# Minibinder variants against an archaeal ZPR1-type zinc finger protein

Target sequence: MSEKEAPGIVCPSCNEANLLVRSMLYSIPFFNELAMFSMECPSCNFSHSDVFSAEQRKPARFTLHVDNPALLRARVVRSGSGTFRFLEFGIDVEPGPTAESFITNVEGVLQRTMSVVETAIGFAEKPEEKAKGAEILEQMNRAIEGDFPFTLVIEDPAGVSGIITDDMSQVKYEELSIKEASQLKGAPFWIDTIREDYTAQK

Starting binder sequence: QSKKEAEKKIEEALEMLLEAIQMFVDWKNGKNGKKMTPQDVLEEFYEKAKDKLKENQIDELKKFMIYLFELAAQ

A model of the two together, with the target as the first chain:
């Protein structure tokens, strides 16, 4: 892994010439060379990150059933177009301009998601919603300990998100069709246009 | 050598990211000398990027630029 930094960039949010842009290079089995670009303005709250591949990659879905603690260490890559889901918890995390991109492991994705659930519980007004959130958190805490099997799915129309284990036979990998890819929130504009356009039917 | 070609393509993506930021800043601050719409800026960015980047990379940078335009509209 290597890191480069480009100081003195004008922040697109506050116009101060303080934006820090960093790139970090990764070599990851299956994905090969990836870069994580991150930017952060110390003068305001602007920040952004994404994961880029040197290769054109096909839309893909990865599914991992985590039924033992060793699989919590499986590598997870999420680009800015990646959706991930925890099926048993009923949690879908869709991409968006403020959505976090990361290179981490299954435990790290779970911990990040637990923080979001805790925040949602804090804002919930109804006791039944707070109780339901607490139940989900308890299950997620058991999952961190290896006491609650769960299924992580990650889908990416750009093909730059996925789940990597030492033994890839443990991961269900699927190439997505153009139609399937166009239905994901991270799909490029032109895919969405073709899908909704009368000309695609002509 | 495959690794060096990948590193070169990643460096080109970083260069285009920085260009996208600069093009947005120039648009926001009115430095182009004529009035451009956000769509005009995106089209100009595509023309600069199309011979350097893969289509998925261009799409990701265009999404980032659209996000910047949305922030400016707030």
């Amino acid at each position: 892994m290597s890191e480069k930094e480009a100081p003195g960039i004008v922040c697109p949010s506050c116009n101060e010439a303080n934006l820090l842009v960093r790139s970090m290079l990764y070599s990851i089995p299956f994905f090969n060379e990836l870069a994580m670009f991150s930017m952060e303005c110390p003068s305001c709250n602007f920040s952004h990150s994404d994961v880029f591949s040197a290769e054109q990659r096909k839309p893909a879905r990865f599914t991992l059933h985590v039924d033992n603690p060793a699989l919590l260490r499986a590598r997870v890559v999420r680009s800015g177009s990646g959706t991930f889901r925890f099926l048993e918890f009923g949690i879908d995390v869709e991409p968006g301009p403020t959505a976090e991109s990361f290179i981490t492991n299954v435990e790290g994705v779970l911990q990040r998601t637990m923080s979001v659930v805790e925040t949602a519980i804090g804002f919930a007004e109804k006791p039944e919603e707070k109780a339901k959130g607490a139940e989900i958190l308890e299950q997620m805490n058991r999952a961190i300990e290896g006491d609650f099997p769960f299924t992580l799915v990650i889908e990416d129309p750009a093909g730059v998100s996925g789940i990597i284990t030492d033994d890839m036979s443990q991961v269900k990998y699927e190439e997505l069709s153009i139609k399937e890819a166009s239905q994901l929130k991270g799909a490029p504009f032109w895919i969405d246009t073709i899908r909704e356009d009368y000309t695609a039917q002509k | 050598q495959s690794k060096k070609e990948a590193e070169k393509k990643i460096e080109e993506a970083l260069e285009m990211l920085l260009e996208a930021i600069q093009m947005f800043v120039d648009w926001k601050n009115g430095k182009n000398g004529k009035k451009m719409t956000p769509q005009d800026v995106l089209e100009e960015f595509y023309e600069k990027a199309k011979d350097k980047l893969k289509e998925n990379q261009i799409d990701e940078l265009k999404k980032f630029m659209i996000y910047l335009f949305e922030l400016a509209a707030q």

The target is an archaeal zinc finger ZPR1-type domain-containing protein. The 74-residue binder lays helices 1 and 3 across target strands bearing V21, F37, M39, F46, H48, D50 and F52. Target loops around P12, Q56, S79, P97 and P188 also form part of the site.

All structures here are computed, and every statement about binding is a prediction from a modeled interface, not a measurement. Each design is made from and compared with the template, the best design so far. Substitutions carry forward only when a design becomes the template.

## Loop contacts and the polar rim

With V25F, the design is a far poorer predicted binder. Binder V25, on helix 1, rests against target V10 and P12. The variant cannot be placed reliably on the target, so its contacts are unknown, but a phenyl ring may be too bulky to fit against this loop.

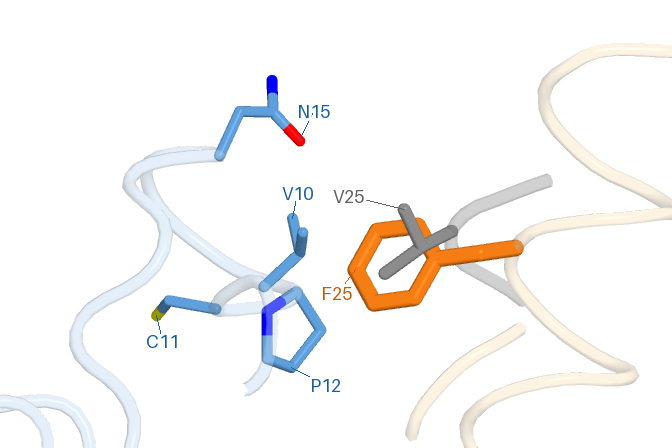
Binder V25F near target V10, P12 and N15, with the old side chain in gray, the new one in orange and target residues in blue. These views use one predicted model apiece and draw its polar contacts as dashes; only those that persist from model to model count as bonds in the text.

D59N leaves predicted affinity about the same. Binder D59, on helix 3, touches target P188, whereas the neutral asparagine has no consistent partner, and binder I66 loses contact with target F189. Neither contact seems to contribute much here.

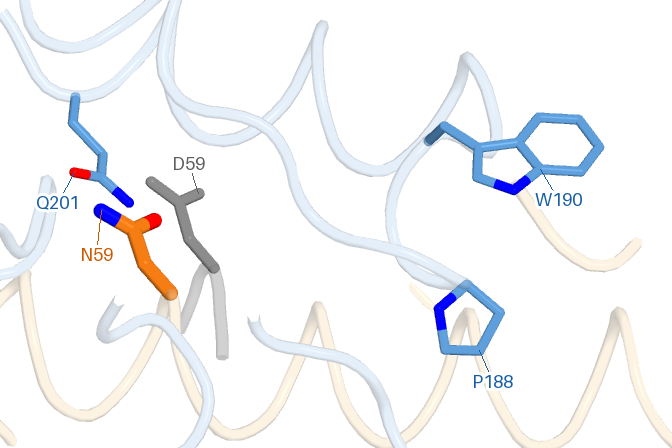
Binder D59N with target P188, W190 and Q201.

Predicted binding is also essentially unchanged by N29L. Binder N29 hydrogen bonds to target N15, which leucine, having no polar side-chain group, only grazes. That hydrogen bond appears dispensable.

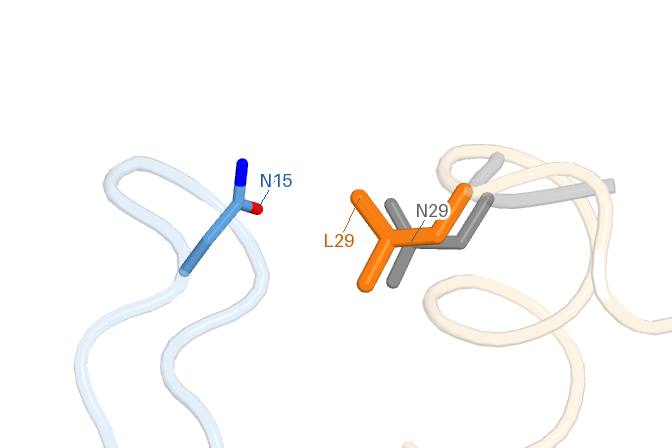
Binder N29L beside target N15.

E11K makes little difference to predicted affinity. Reversing this helix 1 charge removes a salt bridge to target K4, and binder N56 and E60 stop touching target Q56 and F52, respectively. Salt bridges that compete with water often add little, which may explain the tolerance.

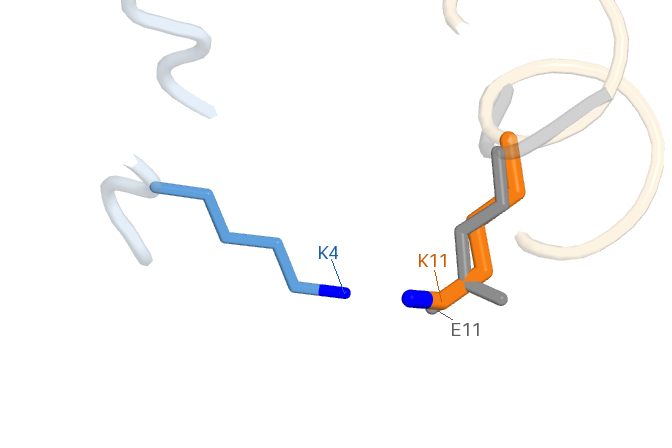
Binder E11K beside target K4.

When A6Y, L18M and N29Q are combined, predicted affinity falls. Binder Y6 keeps alanine's contact with target E33, reaches target A54 and hydrogen bonds to target E55. Binder M18 meets target I9 and V21 as leucine does, while binder Q29 gives up the bond to target N15. Packing also disappears between binder V25 and target P12, and between binder Q57 and target F52. The losses may outweigh the gains, but no one substitution can be blamed.

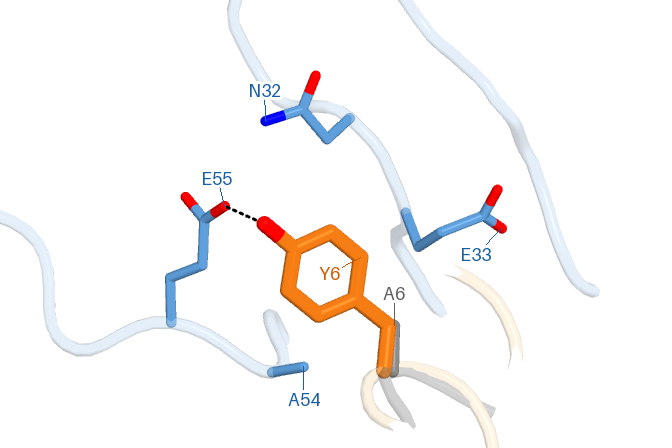
Binder A6Y with target E33, A54 and E55.

## The strand surface and its margins

N56Y gives a comparable predicted binder. Binder N56 lies against target Q56, and tyrosine adds packing with target E55 and hydrogen bonds to the target backbone at S53, A54 and E55. Binder L14 gains target S23, but binder I10 and A13 lose target F37, and binder Q57 loses target F52. Lost nonpolar packing plausibly cancels the polar gains.

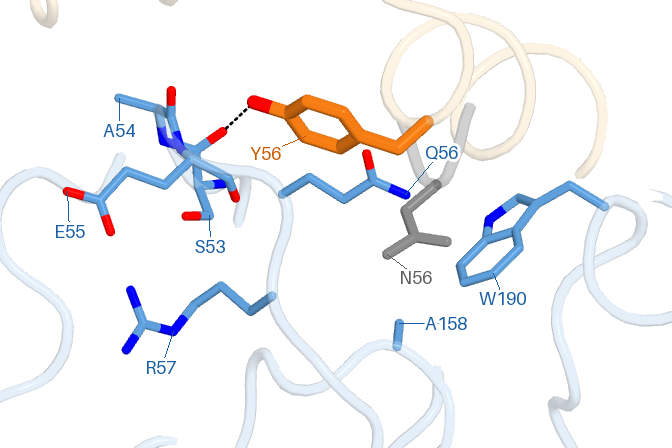
Binder N56Y along target S53, A54, E55 and Q56.

The design carrying L17T, K63Q and L68I is a poorer predicted binder. Binder L17 covers target F37 and M39, which the smaller, more polar threonine scarcely reaches. Glutamine at binder position 63 loses lysine's hydrogen bonds to the backbone of target G186 and A187, while binder I68 retains target P12 and F46. Binder V25, K28 and N29 also lose contacts along the target's P12 loop. L17T and K63Q are plausible causes, though neither is tested alone.

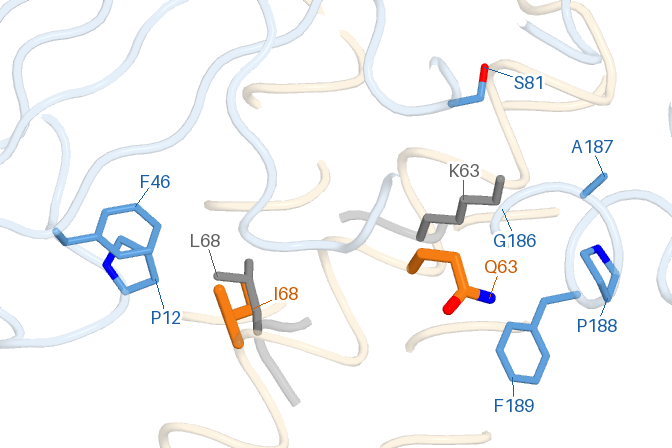
Binder K63Q and L68I with target P12, F46, G186, A187 and F189.

With F64H, predicted affinity decreases sharply. Binder F64, on helix 3, nestles against target M39, F46 and H48. Histidine leaves target M39 and F46, touches target F37 and hydrogen bonds to target H48 and D50. Meanwhile binder I10, A13 and L14 all lose target F37. The new polar bonds apparently cannot replace a nonpolar ring on this hydrophobic patch.

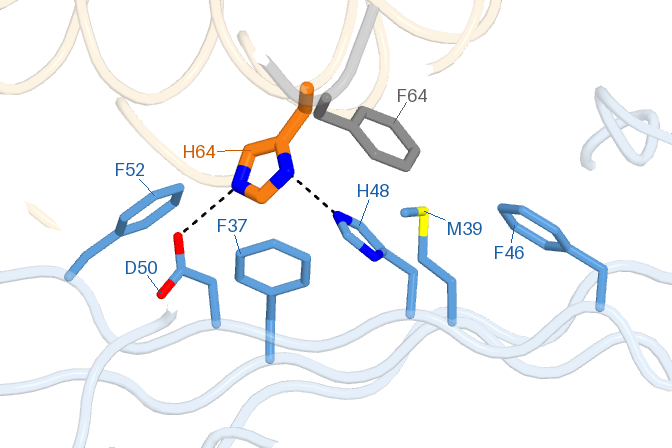
Binder F64H among target F37, M39, F46, H48 and D50.

Y67W keeps predicted binding about level. Binder Y67 leans on target P97, and the larger tryptophan extends to target F46 and H48 as well. The contacts do not explain why the extra packing brings no benefit.

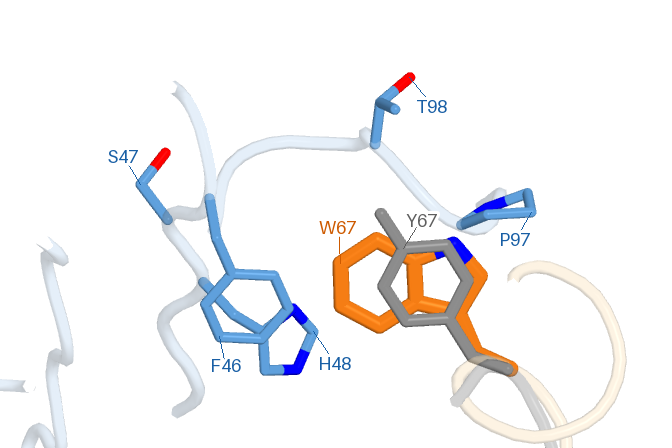
Binder Y67W with target F46, H48 and P97.

Predicted affinity holds steady with I10W. Binder I10 sits among target L25, E33, A35, F37 and A54. Tryptophan trades target E33 for L34, F52 and S53, and binder N56 gains a hydrogen bond to the backbone of target S53. There seems to be room for a larger hydrophobic group, though isoleucine serves as well.

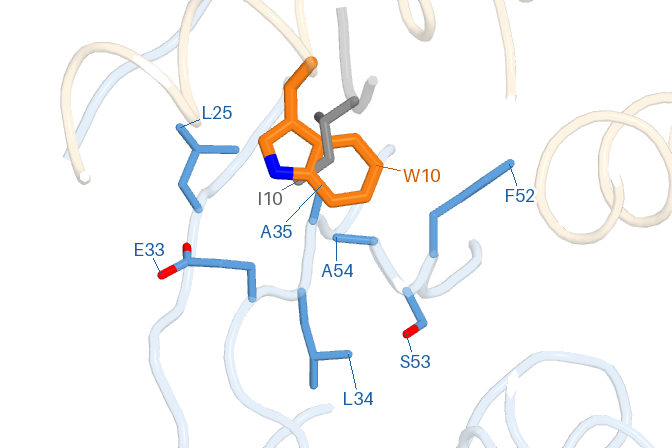
Binder I10W with target L25, L34, A35, F52 and A54.

I66A has no appreciable effect on predicted binding. Binder I66 contacts target F189, while alanine merely brushes target I191. As with D59N, losing the contact with target F189 appears to cost little.

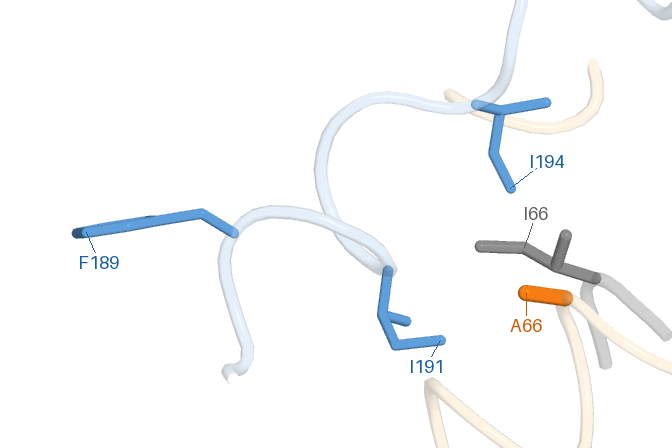
Binder I66A near target F189, I191 and I194.

## The loop before helix 3 and the face of helix 1

With K54N, predicted affinity rises, and this design becomes the template. In the binder loop, K54 rests against target Q56. Asparagine keeps that contact and adds a hydrogen bond to the backbone of target E55. Binder N56 also bonds to the backbone of target A158, and binder A13 takes over from binder Q57 in touching target F52. The short amide may help seat the loop against the target's main chain.

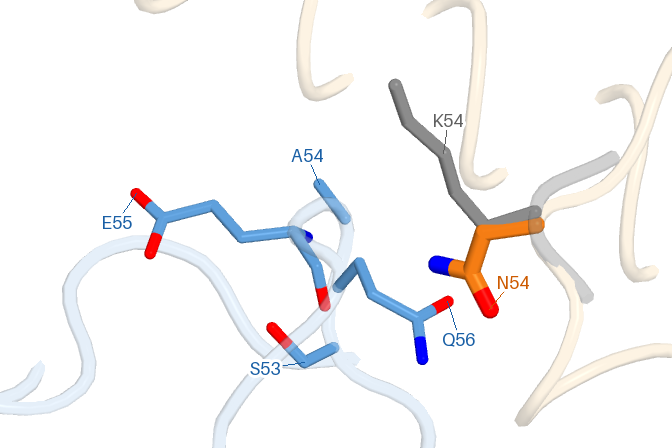
Binder K54N with target A54, E55 and Q56.

Together, I21W, F24I and N54K make predicted binding much weaker. In the template, binder I21 touches target P12 and M39, binder F24 touches target P12, and binder N54 bonds to the backbone of target E55. No dependable bound arrangement emerges for the variant. Reverting position 54 undoes the preceding gain, and tryptophan may crowd the target's P12 loop, but the effects cannot be separated.

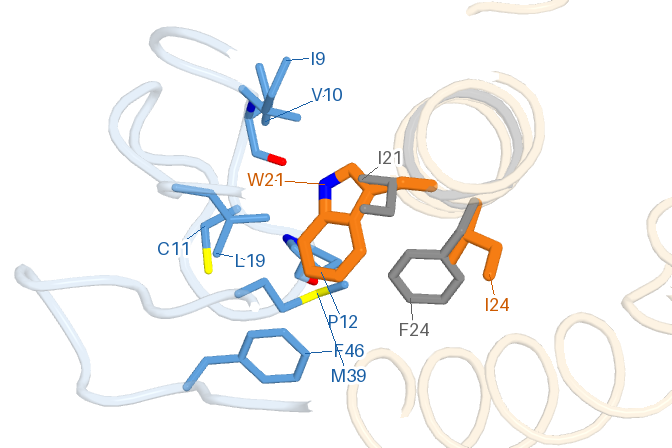
Binder I21W and F24I, laid onto the earlier design's pose, with target V10, P12, M39 and F46.

L14Y yields a better predicted binder and joins N54 in the template. Binder L14 contacts only target F37. Tyrosine preserves this, extends across target K4, V21, R22 and S23, and hydrogen bonds to the backbone of target A6 and V21. Target F52 switches from binder A13 back to binder Q57. Tyrosine probably suits this spot because its ring maintains nonpolar packing while its hydroxyl reaches available backbone groups.

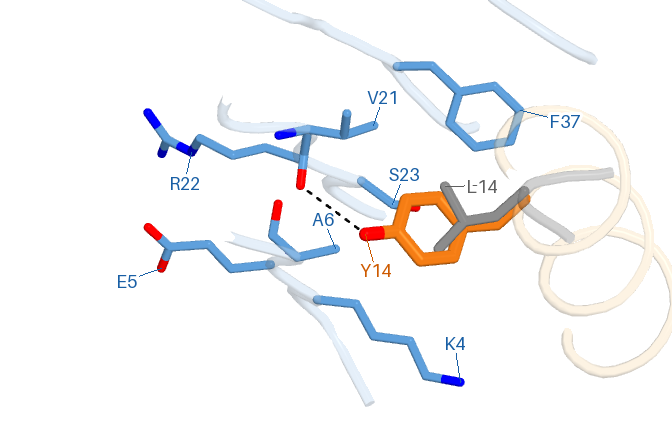
Binder L14Y among target K4, A6, V21, R22, S23 and F37.

## Charged and polar positions along helices 1 and 3

Predicted affinity increases with N54K, E60K and K62L, and all of them pass into the template. Binder E60 sits close to the like-charged target D50. Lysine instead forms a salt bridge with it, keeps the packing on target F52 and hydrogen bonds to target S79 and S81. Binder K54 loses the backbone bond to target E55, binder L62 exchanges target F189 for a glancing contact with target I194, and binder N56 loses hydrogen bonds to target Q56 and A158. Since the other changes mostly remove contacts, the charge reversal is the likeliest source of the gain, although no design isolates it.

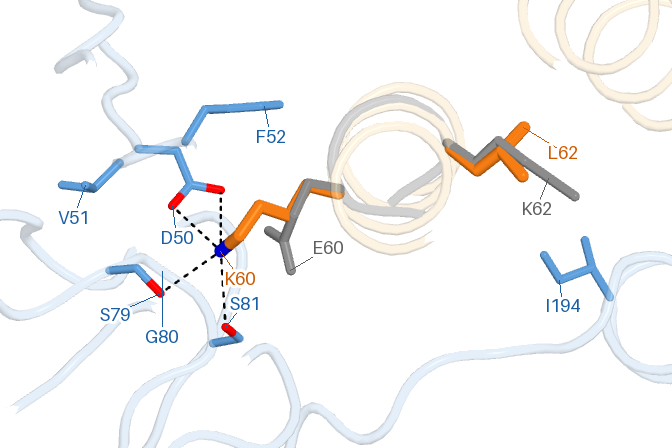
Binder E60K and K62L with target D50, F52, S79, S81 and I194.

K3H, Q57S and Y67W together leave predicted affinity near that of the template. Binder H3 hydrogen bonds to target E33, where lysine simply packs. Binder S57 keeps target F52 but loses the backbone bond to target S53, and binder W67 again adds target F46 and H48. Elsewhere, binder N56 gains hydrogen bonds, while binder Y14 loses target R22 and binder F64 loses target F46. These changes may offset one another.

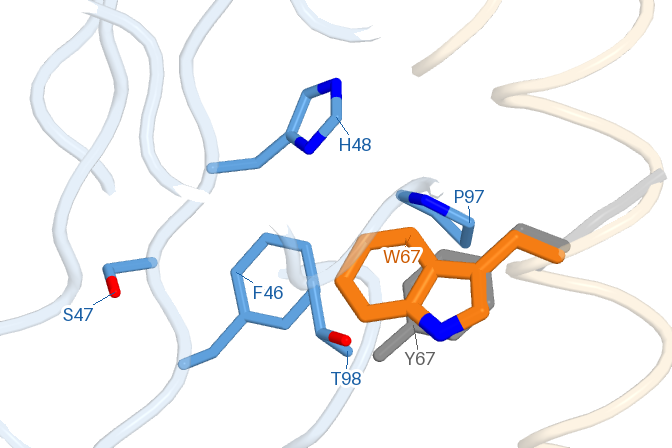
Binder Y67W with target F46, H48, P97 and T98.

For K9F, D59R and F69H, predicted binding is weaker. Binder F9 lacks lysine's contact with target A54. In this template binder D59 touches target P188 and bonds to the backbone of target F189, whereas arginine only skims the latter. Binder position 69 has no lasting target contact in either form, so any effect there is probably indirect. Binder E7, Y14 and Y67 also lose some packing, and the share due to each substitution is unknown.

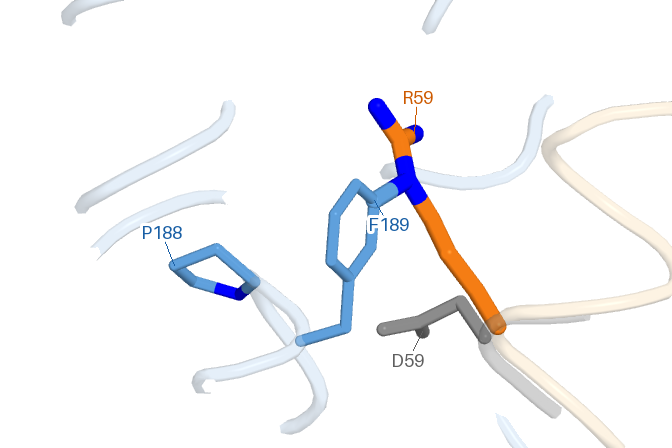
Binder D59R beside target P188 and F189.

E11D is neutral for predicted binding. Like glutamate, the shorter binder aspartate lies against target K4 and forms a salt bridge with it. Taken with E11K, this suggests that neither length nor charge is critical here.

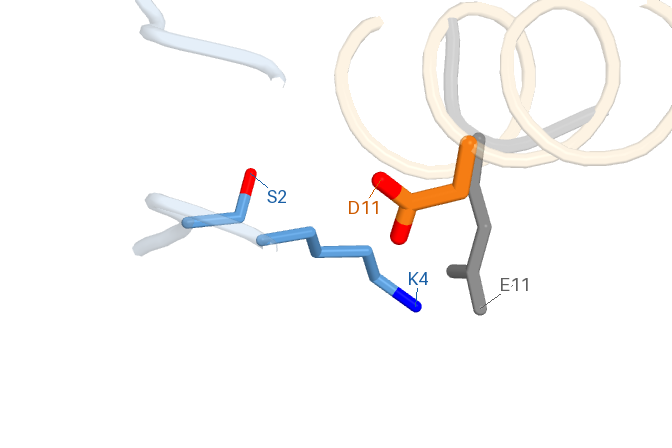
Binder E11D with target S2 and K4.

## The whole interface

The best design carries L14Y, E60K and K62L, with position 54 back at its starting lysine. It is a far better predicted binder than the start, and its interface is modeled with confidence. Binder helix 2 also participates, with P38, Q39, E43 and Y46 meeting the target helix that bears I191, R195 and Y198.

Best binder sequence: QSKKEAEKKIEEAYEMLLEAIQMFVDWKNGKNGKKMTPQDVLEEFYEKAKDKLKENQIDKLLKFMIYLFELAAQ

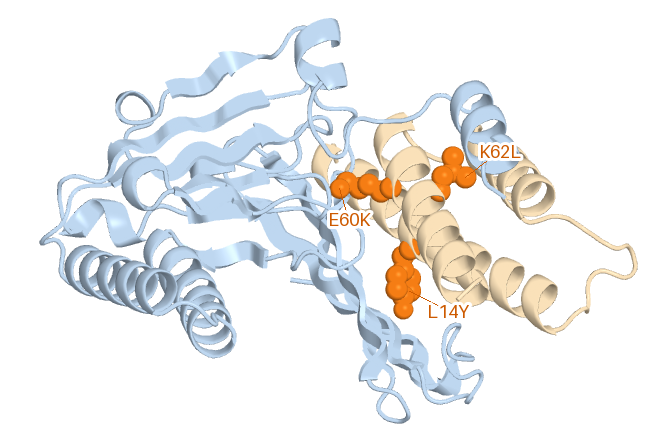
The whole final complex, with the target in pale blue, the binder in pale orange and the side chains that differ from the start as orange spheres.

The predictions favor a hydrophobic center, with binder I10, L17, I21, L61 and F64 covering target F37, M39, F46 and F52. Beside it, they favor tyrosine at binder position 14, which both packs and bonds to the target backbone, and probably lysine at binder position 60, opposite target D50. Asparagine at binder position 54 helps as a single substitution but is untested alongside K60. Binder positions 10 and 67 accept tryptophan, and positions 11, 29, 56 and 66 tolerate the single substitutions tried.

The predictions argue most clearly against histidine in place of binder F64 and a bulky ring in place of binder V25. Less directly, they favor keeping binder L17, I21 and F24, preserving the bonds from binder D59 and K63 to the target backbone, and avoiding negative charge next to target D50. Extra hydrogen bonds seem most useful when the central nonpolar packing stays in place.